Design review of a minibinder against aminoglycoside 6'-N-acetyltransferase

The target was aminoglycoside 6'-N-acetyltransferase, a bacterial enzyme that inactivates aminoglycoside antibiotics. The site was a largely acidic surface, formed mostly by loops and interspersed with aromatic side chains.

Target sequence: MITLRDATINDLYLVKYWDTKQHIKDCDPDDEWNWEVELNRNPKWREQLVAELNGEPIGFIQIIDPYLEETKYWGKVEKNKRAIDIWIGEENNLNKGYGTTMMKLAIEKCFKNESVDGILIDPLKSNTKAHRFYERLGFTFVEERIFENSACYIYELQQNRLNQ

Starting binder, 72 residues: MEEFGFAFFDWVRKETGKTRSKKILNLTPEELAELFRKFIREKPEAAEYLEDFKEWIRDRWGDKALEELGLA

Folding the sequences together gives this model.
Amino acid sequence: MITLRDATINDLYLVKYWDTKQHIKDCDPDDEWNWEVELNRNPKWREQLVAELNGEPIGFIQIIDPYLEETKYWGKVEKNKRAIDIWIGEENNLNKGYGTTMMKLAIEKCFKNESVDGILIDPLKSNTKAHRFYERLGFTFVEERIFENSACYIYELQQNRLNQ
Amino acid sequence: MEEFGFAFFDWVRKETGKTRSKKILNLTPEELAELFRKFIREKPEAAEYLEDFKEWIRDRWGDKALEELGLA
């Protein structure tokens, strides 16, 4: 039974520990959040969640408003979108369906807001396992974004609402 | 604020090679202030964003950070 709860500063040690894991580094090499700062902030553009399996933390989810995101990473994006960052903390929790359940819960949370019409994700171009994962969930490829140091594929899951 | 975000952070990405949000957000207030001063030096019209920059620092690190930067 997987549930989502708000992350707090009490999760600091755990999320920093997860950042040391190779499978997480492979998805976003050489990057980590300044968790001391970020877990003590509550900006309008971000919701930070811990996924728990029977009360035990197994992963992390960020739900982002890419229009409001403060560094403008998503560029000029339409309003009424969300973006999701998601990861599983321990390697032995991979490939057990937990990522699917976590993502479905996050998607449901996003679309509860009637004004949200699409969800964006940006896995690394090299992360073919993530591409297949998101495609199985109904995400469709939008574009490749190339940075000096990396390339990502942008995928979107649309909430098809009448009279779009 | 939206115009500030696009102007400054696009410039920061080019100047530093730091593209991801978390890499930029890992910079210290001091490093960001140095980058902002360089930004204005290269694009003097960006001085109009000074109050937006201060507001962003205040929102993220509080009034004390502005005081320590001499921007209070």
């Amino acid at each position: 039974m997987i549930t989502l709860r708000d992350a707090t500063i009490n999760d600091l040690y755990l999320v920093k520990y997860w950042d040391t894991k190779q499978h997480i580094k492979d998805c976003d090499p050489d990057d980590e959040w300044n968790w001391e700062v970020e877990l003590n902030r509550n900006p309008k553009w971000r919701e930070q969640l811990v996924a728990e399996l029977n009360g035990e933390p197994i992963g992390f989810i960020q739900i982002i408003d890419p229009y409001l995101e403060e560094t403008k990473y998503w560029g000029k994006v339409e309003k009424n979108k969300r973006a999701i960052d998601i990861w599983i903390g321990e390697e032995n929790n991979l490939n057990k369906g937990y990522g699917t359940t976590m993502m479905k819960l996050a998607i449901e949370k996003c679309f509860k807001n009637e004004s949200v019409d699409g969800i964006l994700i940006d896995p690394l171009k090299s992360n073919t396992k993530a591409h297949r994962f998101y495609e199985r969930l109904g995400f469709t490829f939008v574009e490749e974004r190339i940075f000096e140091n990396s390339a990502c594929y942008i995928y979107e899951l649309q909430q098809n609402r009448l009279n779009q | 604020m939206e115009e500030f975000g696009f102007a400054f952070f696009d410039w920061v990405r080019k100047e530093t090679g730091k593209t991801r949000s978390k890499k930029i957000l890992n910079l210290t207030p001091e490093e960001l202030a140095e980058l902002f001063r360089k930004f204005i030096r290269e694009k003097p019209e960006a001085a109009e964003y000074l109050e937006d920059f201060k507001e962003w620092i205040r929102d993220r690190w509080g009034d004390k950070a502005l005081e320590e930067l001499g921007l209070a």

All structures and binding outcomes here came from computational prediction; none was measured.

Initially, binder helix 1 lay along target Y67 to K76, helix 2 sat between target T71 and the D28 to W33 loop, and helix 4 reached target E38 and R41. Each trial changed the reference, meaning the best binder so far.

In trial 1, after S21→N, K22→E and L25→D, the binder was predicted to bind far more loosely. It could not be placed reliably on the target. Binder K22 had paired with target D28, and L25 had rested against target W33, E70 and T71. New carboxylates there plausibly met repulsion, though no change was isolated.

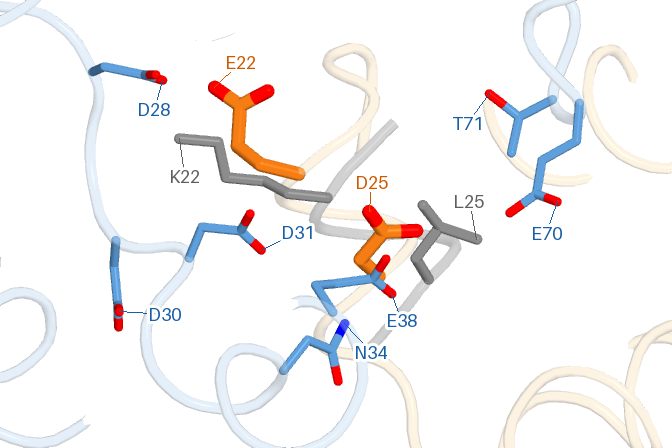
K22→E and L25→D near target D28, D31, E70 and T71, with old side chains gray, new ones orange and target residues blue. These views use one predicted model apiece and draw its polar contacts as dashes; some don't hold up in repeat predictions, and the text doesn't count them.

Adding F9→Y in trial 2 was predicted to weaken binding. Either ring lay against target E70 and T71, while binder K23 lost its salt bridge to target D31. The local contacts did not explain the cost of the hydroxyl.

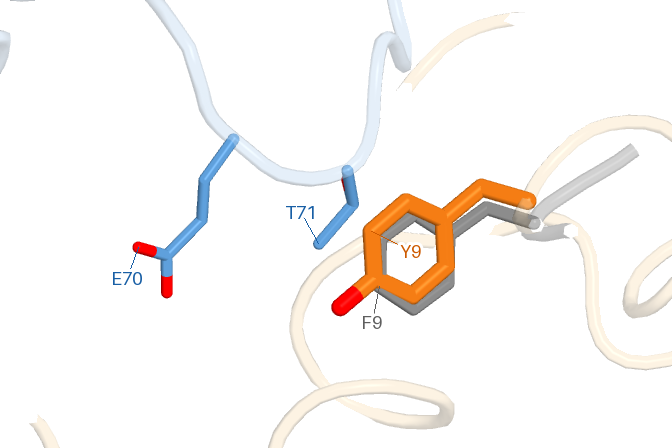
F9→Y beside target E70 and T71.

In trial 3, G17→E left computed binding on par with the reference. Both loop residues only grazed target E148, suggesting a peripheral position, and binder K23 switched from target D31 to D30. The change was not kept.

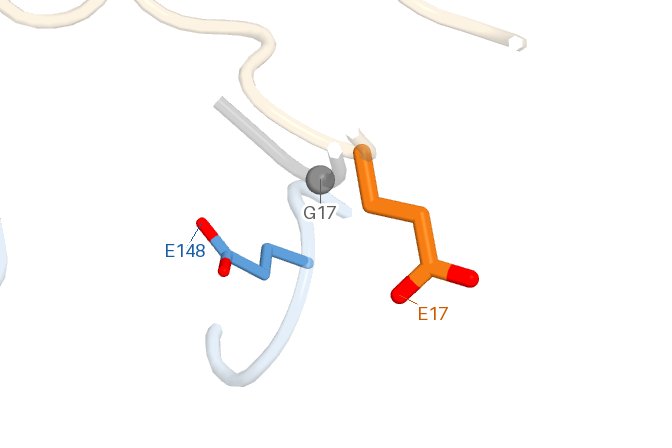
G17→E beside target E148.

The R13→E variant of trial 4 was expected to bind less tightly than the reference. Arginine had hydrogen-bonded to target T71, including its backbone, and the variant had no dependable placement. Glutamate probably could not replace that donor.

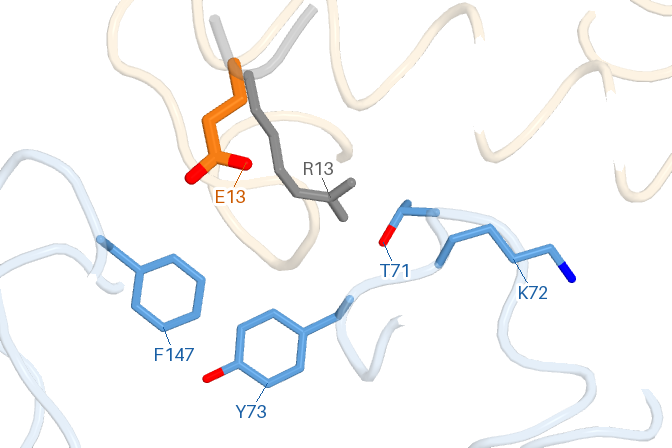
R13→E near target T71, K72, Y73 and F147.

With S21→A in trial 5, the binder appeared to match the reference in predicted binding. Hydrogen bonds to target E69 and T71 gave way to simple packing against T71, suggesting that the hydroxyl was dispensable. The reference stayed unchanged.

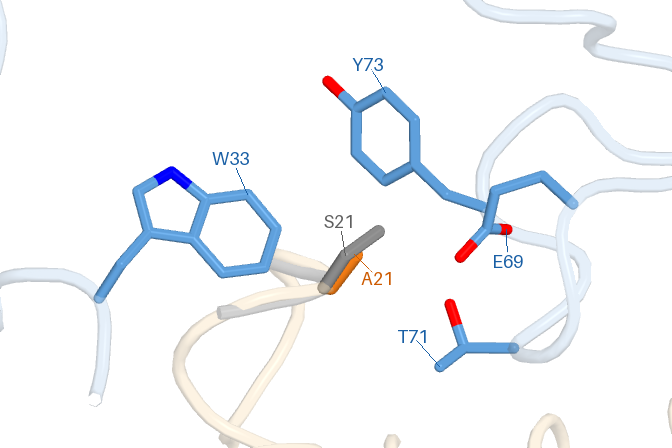
S21→A among target W33, E69, T71 and Y73.

The K23→S variant of trial 6 was predicted to bind better. Lysine's salt bridge to target D31 disappeared, and serine only brushed D30 and D31. However, binder K18 and K22 gained polar contacts with target D31, and binder R20 settled against target D30. The shorter side chain may have let its neighbours fit the acidic loop better. This became the reference.

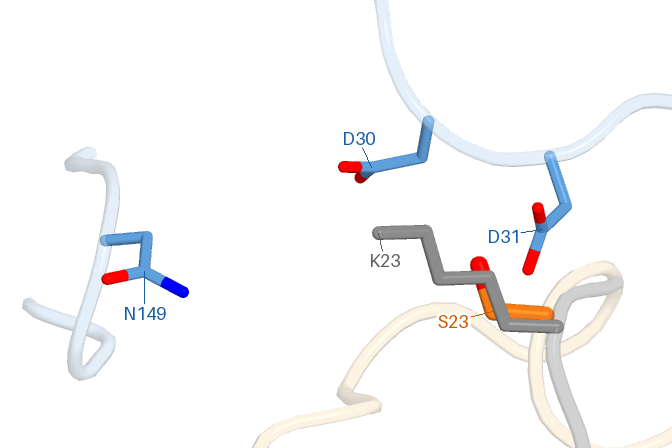
K23→S near target D30, D31 and N149.

After G5→F, S21→I and K22→G in trial 7, the binder was expected to bind more tightly. F5 covered target E70 and K72, where glycine had hardly made contact. I21 traded serine's hydrogen bonds for packing among target W33, W45, E69 and Y73, a largely aromatic pocket suited to a nonpolar side chain. G22 gave up the salt bridge to target D28 but bonded to D31 through its own backbone. Added burial plausibly helped, though credit could not be divided. All three were carried forward.

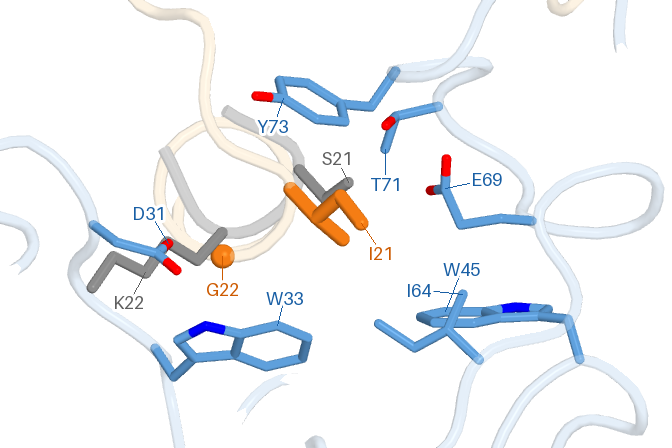
S21→I and K22→G among target D31, W33, W45, E69 and Y73.

Introducing F6→Y, R20→V and I24→L in trial 8 was predicted to make binding much weaker. Binder positions 6 and 24 kept their partners. Valine, however, lost arginine's salt bridges to target D28 and D122 and its hydrogen bond to Y73. Binder S23 also lost the bonds it had by then formed to the target backbone. Removing a cation from this acidic patch was the likeliest cause, but was not tested alone.

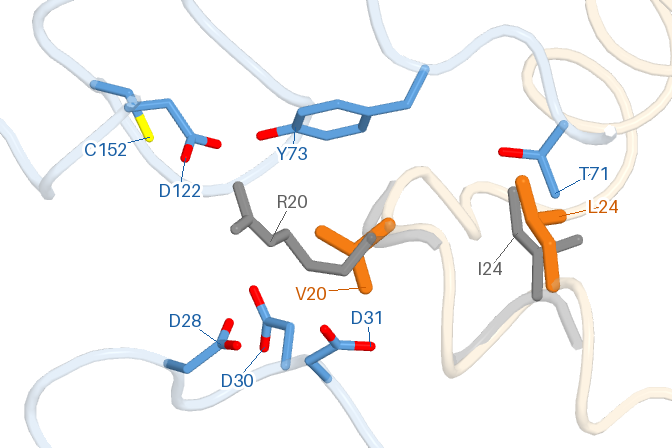
R20→V and I24→L near target D28, T71, Y73 and D122.

In trial 9, M1→L made the binder inferior to the reference in modelled binding. Neither residue touched the target consistently, so the contacts offered no explanation.

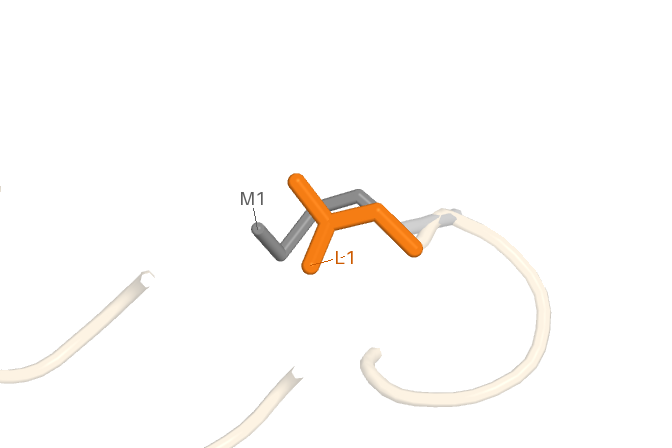
M1→L, with no target residue near enough to draw.

The E2→R variant of trial 10 was expected to bind about as well as the reference. A salt bridge to target K72 was replaced by packing against Y67 and a hydrogen bond to its backbone. These gains may have been offset by placing a positive charge near K72. Binder E2 was retained.

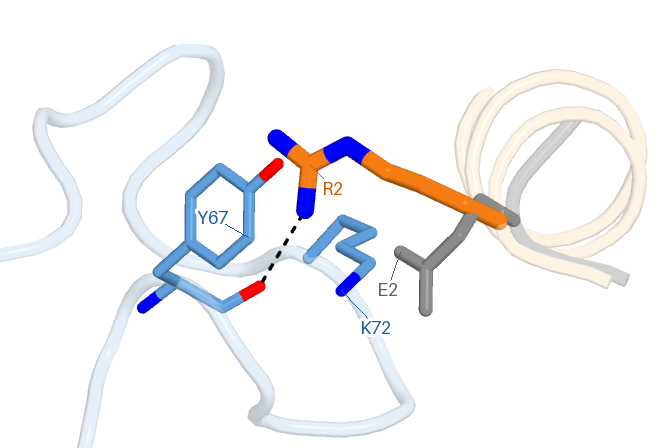
E2→R beside target Y67 and K72.

With E2→W, L25→H and R60→N in trial 11, the modelled binder appeared to fall far short of the reference. W2 and N60 still touched target K72 and R41 respectively, but the salt bridges to K72 and E38 were gone. H25 bonded to target E69 while losing leucine's contact with W33 and E70. Both lost charge pairs and a polar ring beside the aromatic pocket could have contributed.

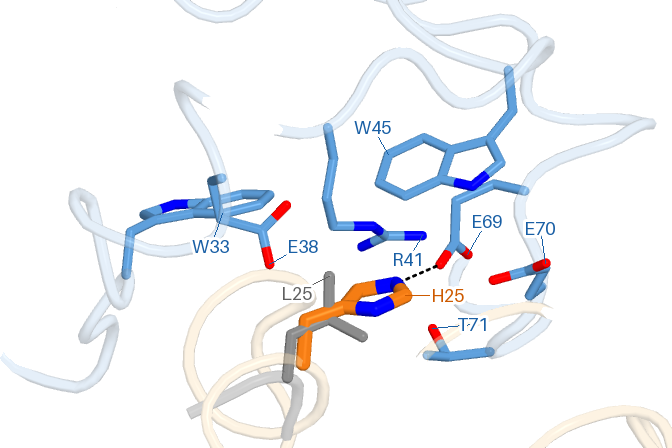
L25→H among target W33, W45, E69, E70 and T71.

The F9→M, S23→A and R60→H variant of trial 12 was predicted to bind far worse. Its position on the target was uncertain, so new contacts could not be read. The changes removed a ring from target E70 and T71, a hydroxyl from the acidic loop and a salt-bridge partner from target E38, any of which might have mattered.

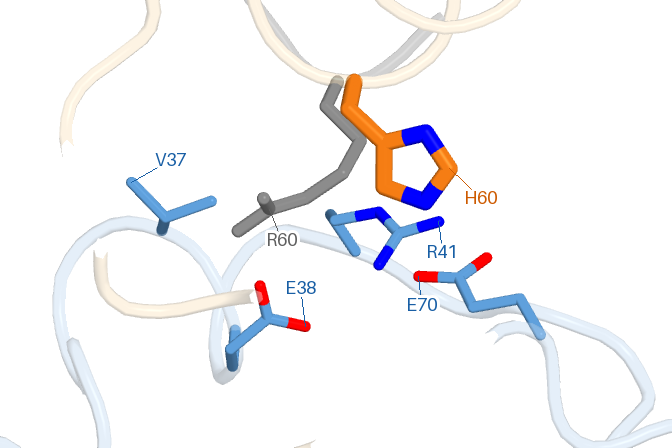
R60→H laid onto the earlier design's pose, near target V37, E38, R41 and E70.

After F5→V, F9→I and R13→K in trial 13, the binder was computed to bind much more loosely. K13 preserved the bonds to the backbone of target T71 and K72, but neither V5 nor I9 reached target E70 as the rings had. Binder E2 also lost its pairing with target K72. Smaller branched side chains may have covered this loop poorly, although the lysine could have shared the blame.

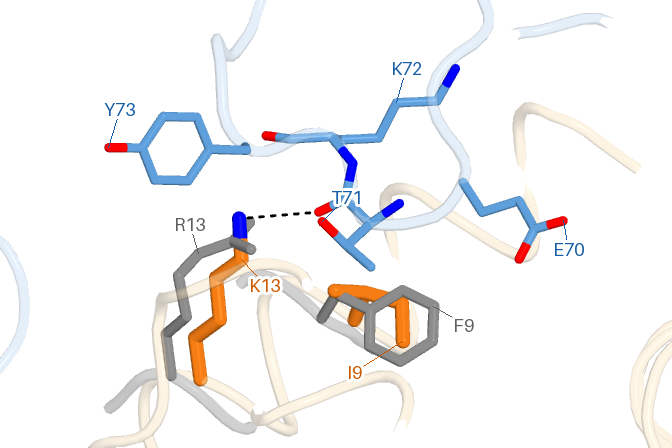
R13→K and F9→I beside target E70, T71, K72 and Y73.

Adding G22→P in trial 14 was expected to weaken binding. Proline pressed against target D31, E32 and W33 but, having no amide hydrogen, could not donate a backbone bond to D31. Binder R20 gained a salt bridge to target D31 while losing packing with D28 and its bond to Y73. The rigid ring perhaps disturbed the local fit.

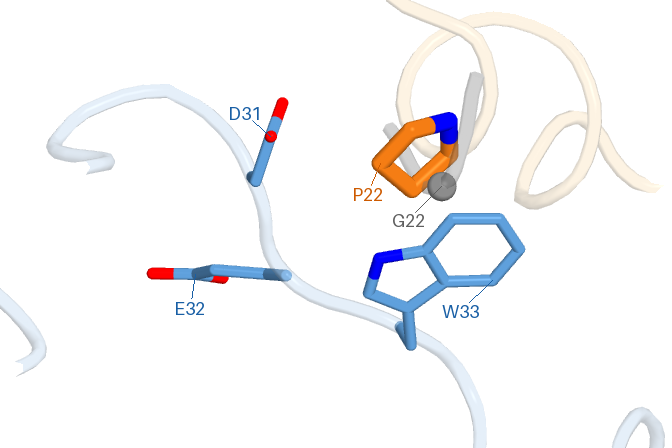
G22→P beside target D31, E32 and W33.

In trial 15, N26→S, L32→M and R60→Y made the binder superior to the reference in predicted binding. S26 bonded to the backbone of target N34, whereas asparagine had bonded to that of E32. Y60 replaced the salt bridge to target E38 with a hydrogen bond and lay against R41, plausibly relieving repulsion between two arginines. Binder position 32 had no lasting target contact before or after. Elsewhere, binder S23 gained a backbone bond to target E32, while binder R20 and G22 lost their bonds to target D122 and D31 respectively. All three changes were kept, their separate effects unknown.

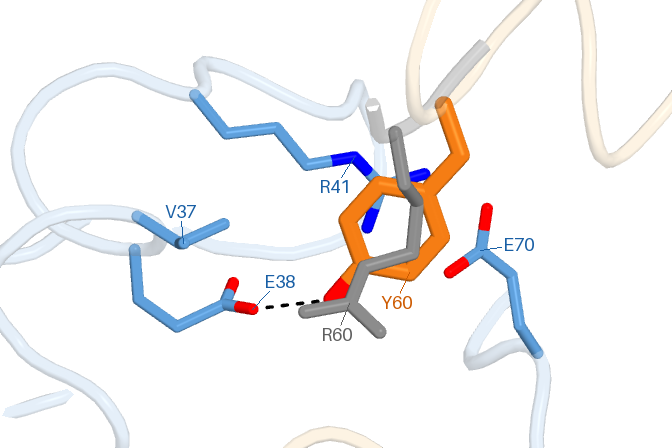
R60→Y near target V37, E38, R41 and E70.

The G22→A, L25→F and S26→G variant of trial 16 was predicted to bind far less tightly than the reference. A22 and F25 both added packing against target W33, but G26 lost the bond to target N34. Binder I21 also lost contact with target W45, and binder R20 lost packing against target D28 and D31. Extra bulk may have displaced these neighbours, or glycine may have loosened the helix.

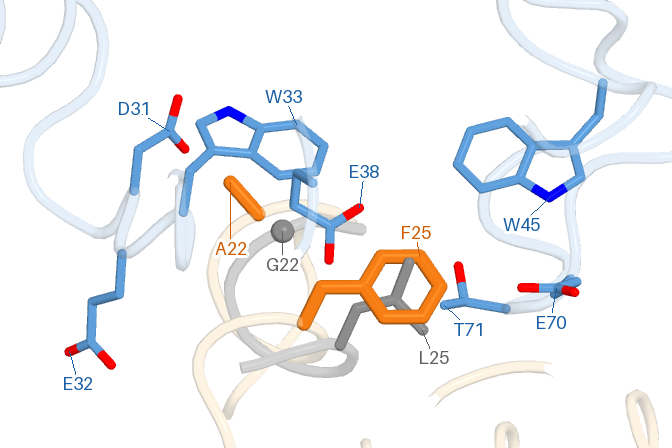
L25→F and G22→A near target D31, W33, W45 and T71.

The best design came from trial 15 and carried G5→F, S21→I, K22→G, K23→S, N26→S, L32→M and R60→Y. It was predicted to bind far better than the starting binder, with a confidently modelled interface.

Final binder: MEEFFFAFFDWVRKETGKTRIGSILSLTPEEMAELFRKFIREKPEAAEYLEDFKEWIRDYWGDKALEELGLA

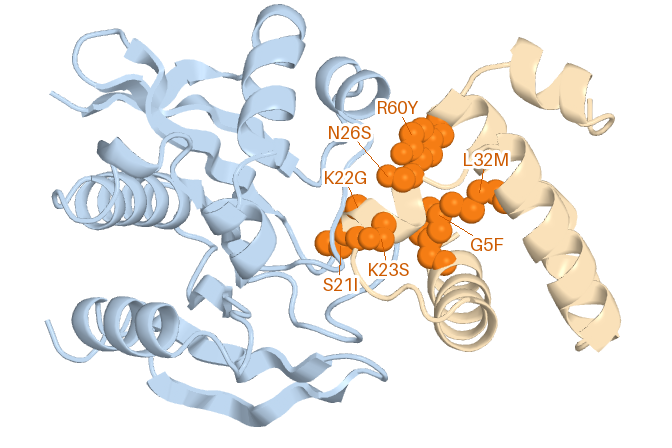
The final complex, with the target pale blue, the binder pale orange and side chains that differ from the start as orange spheres.

Overall, the predictions favored a binder whose helix 1 laid aromatic F5, F6 and F9 along target E70 to K76, with R13 donating hydrogen bonds to that loop's backbone. On helix 2 they favored aliphatic I21 in the aromatic pocket, with I24 and L25 against target T71. The target's acidic loop appeared to suit cationic binder R20 followed by small residues: G22, then S23 and S26 bonding to the target backbone. On helix 4, neutral Y60 suited the mixed charges of target E38 and R41. Many of these preferences came from grouped changes, and only K23→S improved predicted binding in a trial of its own.

The predictions disfavored tyrosine at binder position 9, glutamate at 13, proline at 22 and, for unclear reasons, leucine at 1. They also went against combinations that removed R20, shrank F5 and F9, or made position 25 charged, polar or bulkier. Despite the site's acidity, they favored close fit and bonds to the target backbone over keeping every salt bridge.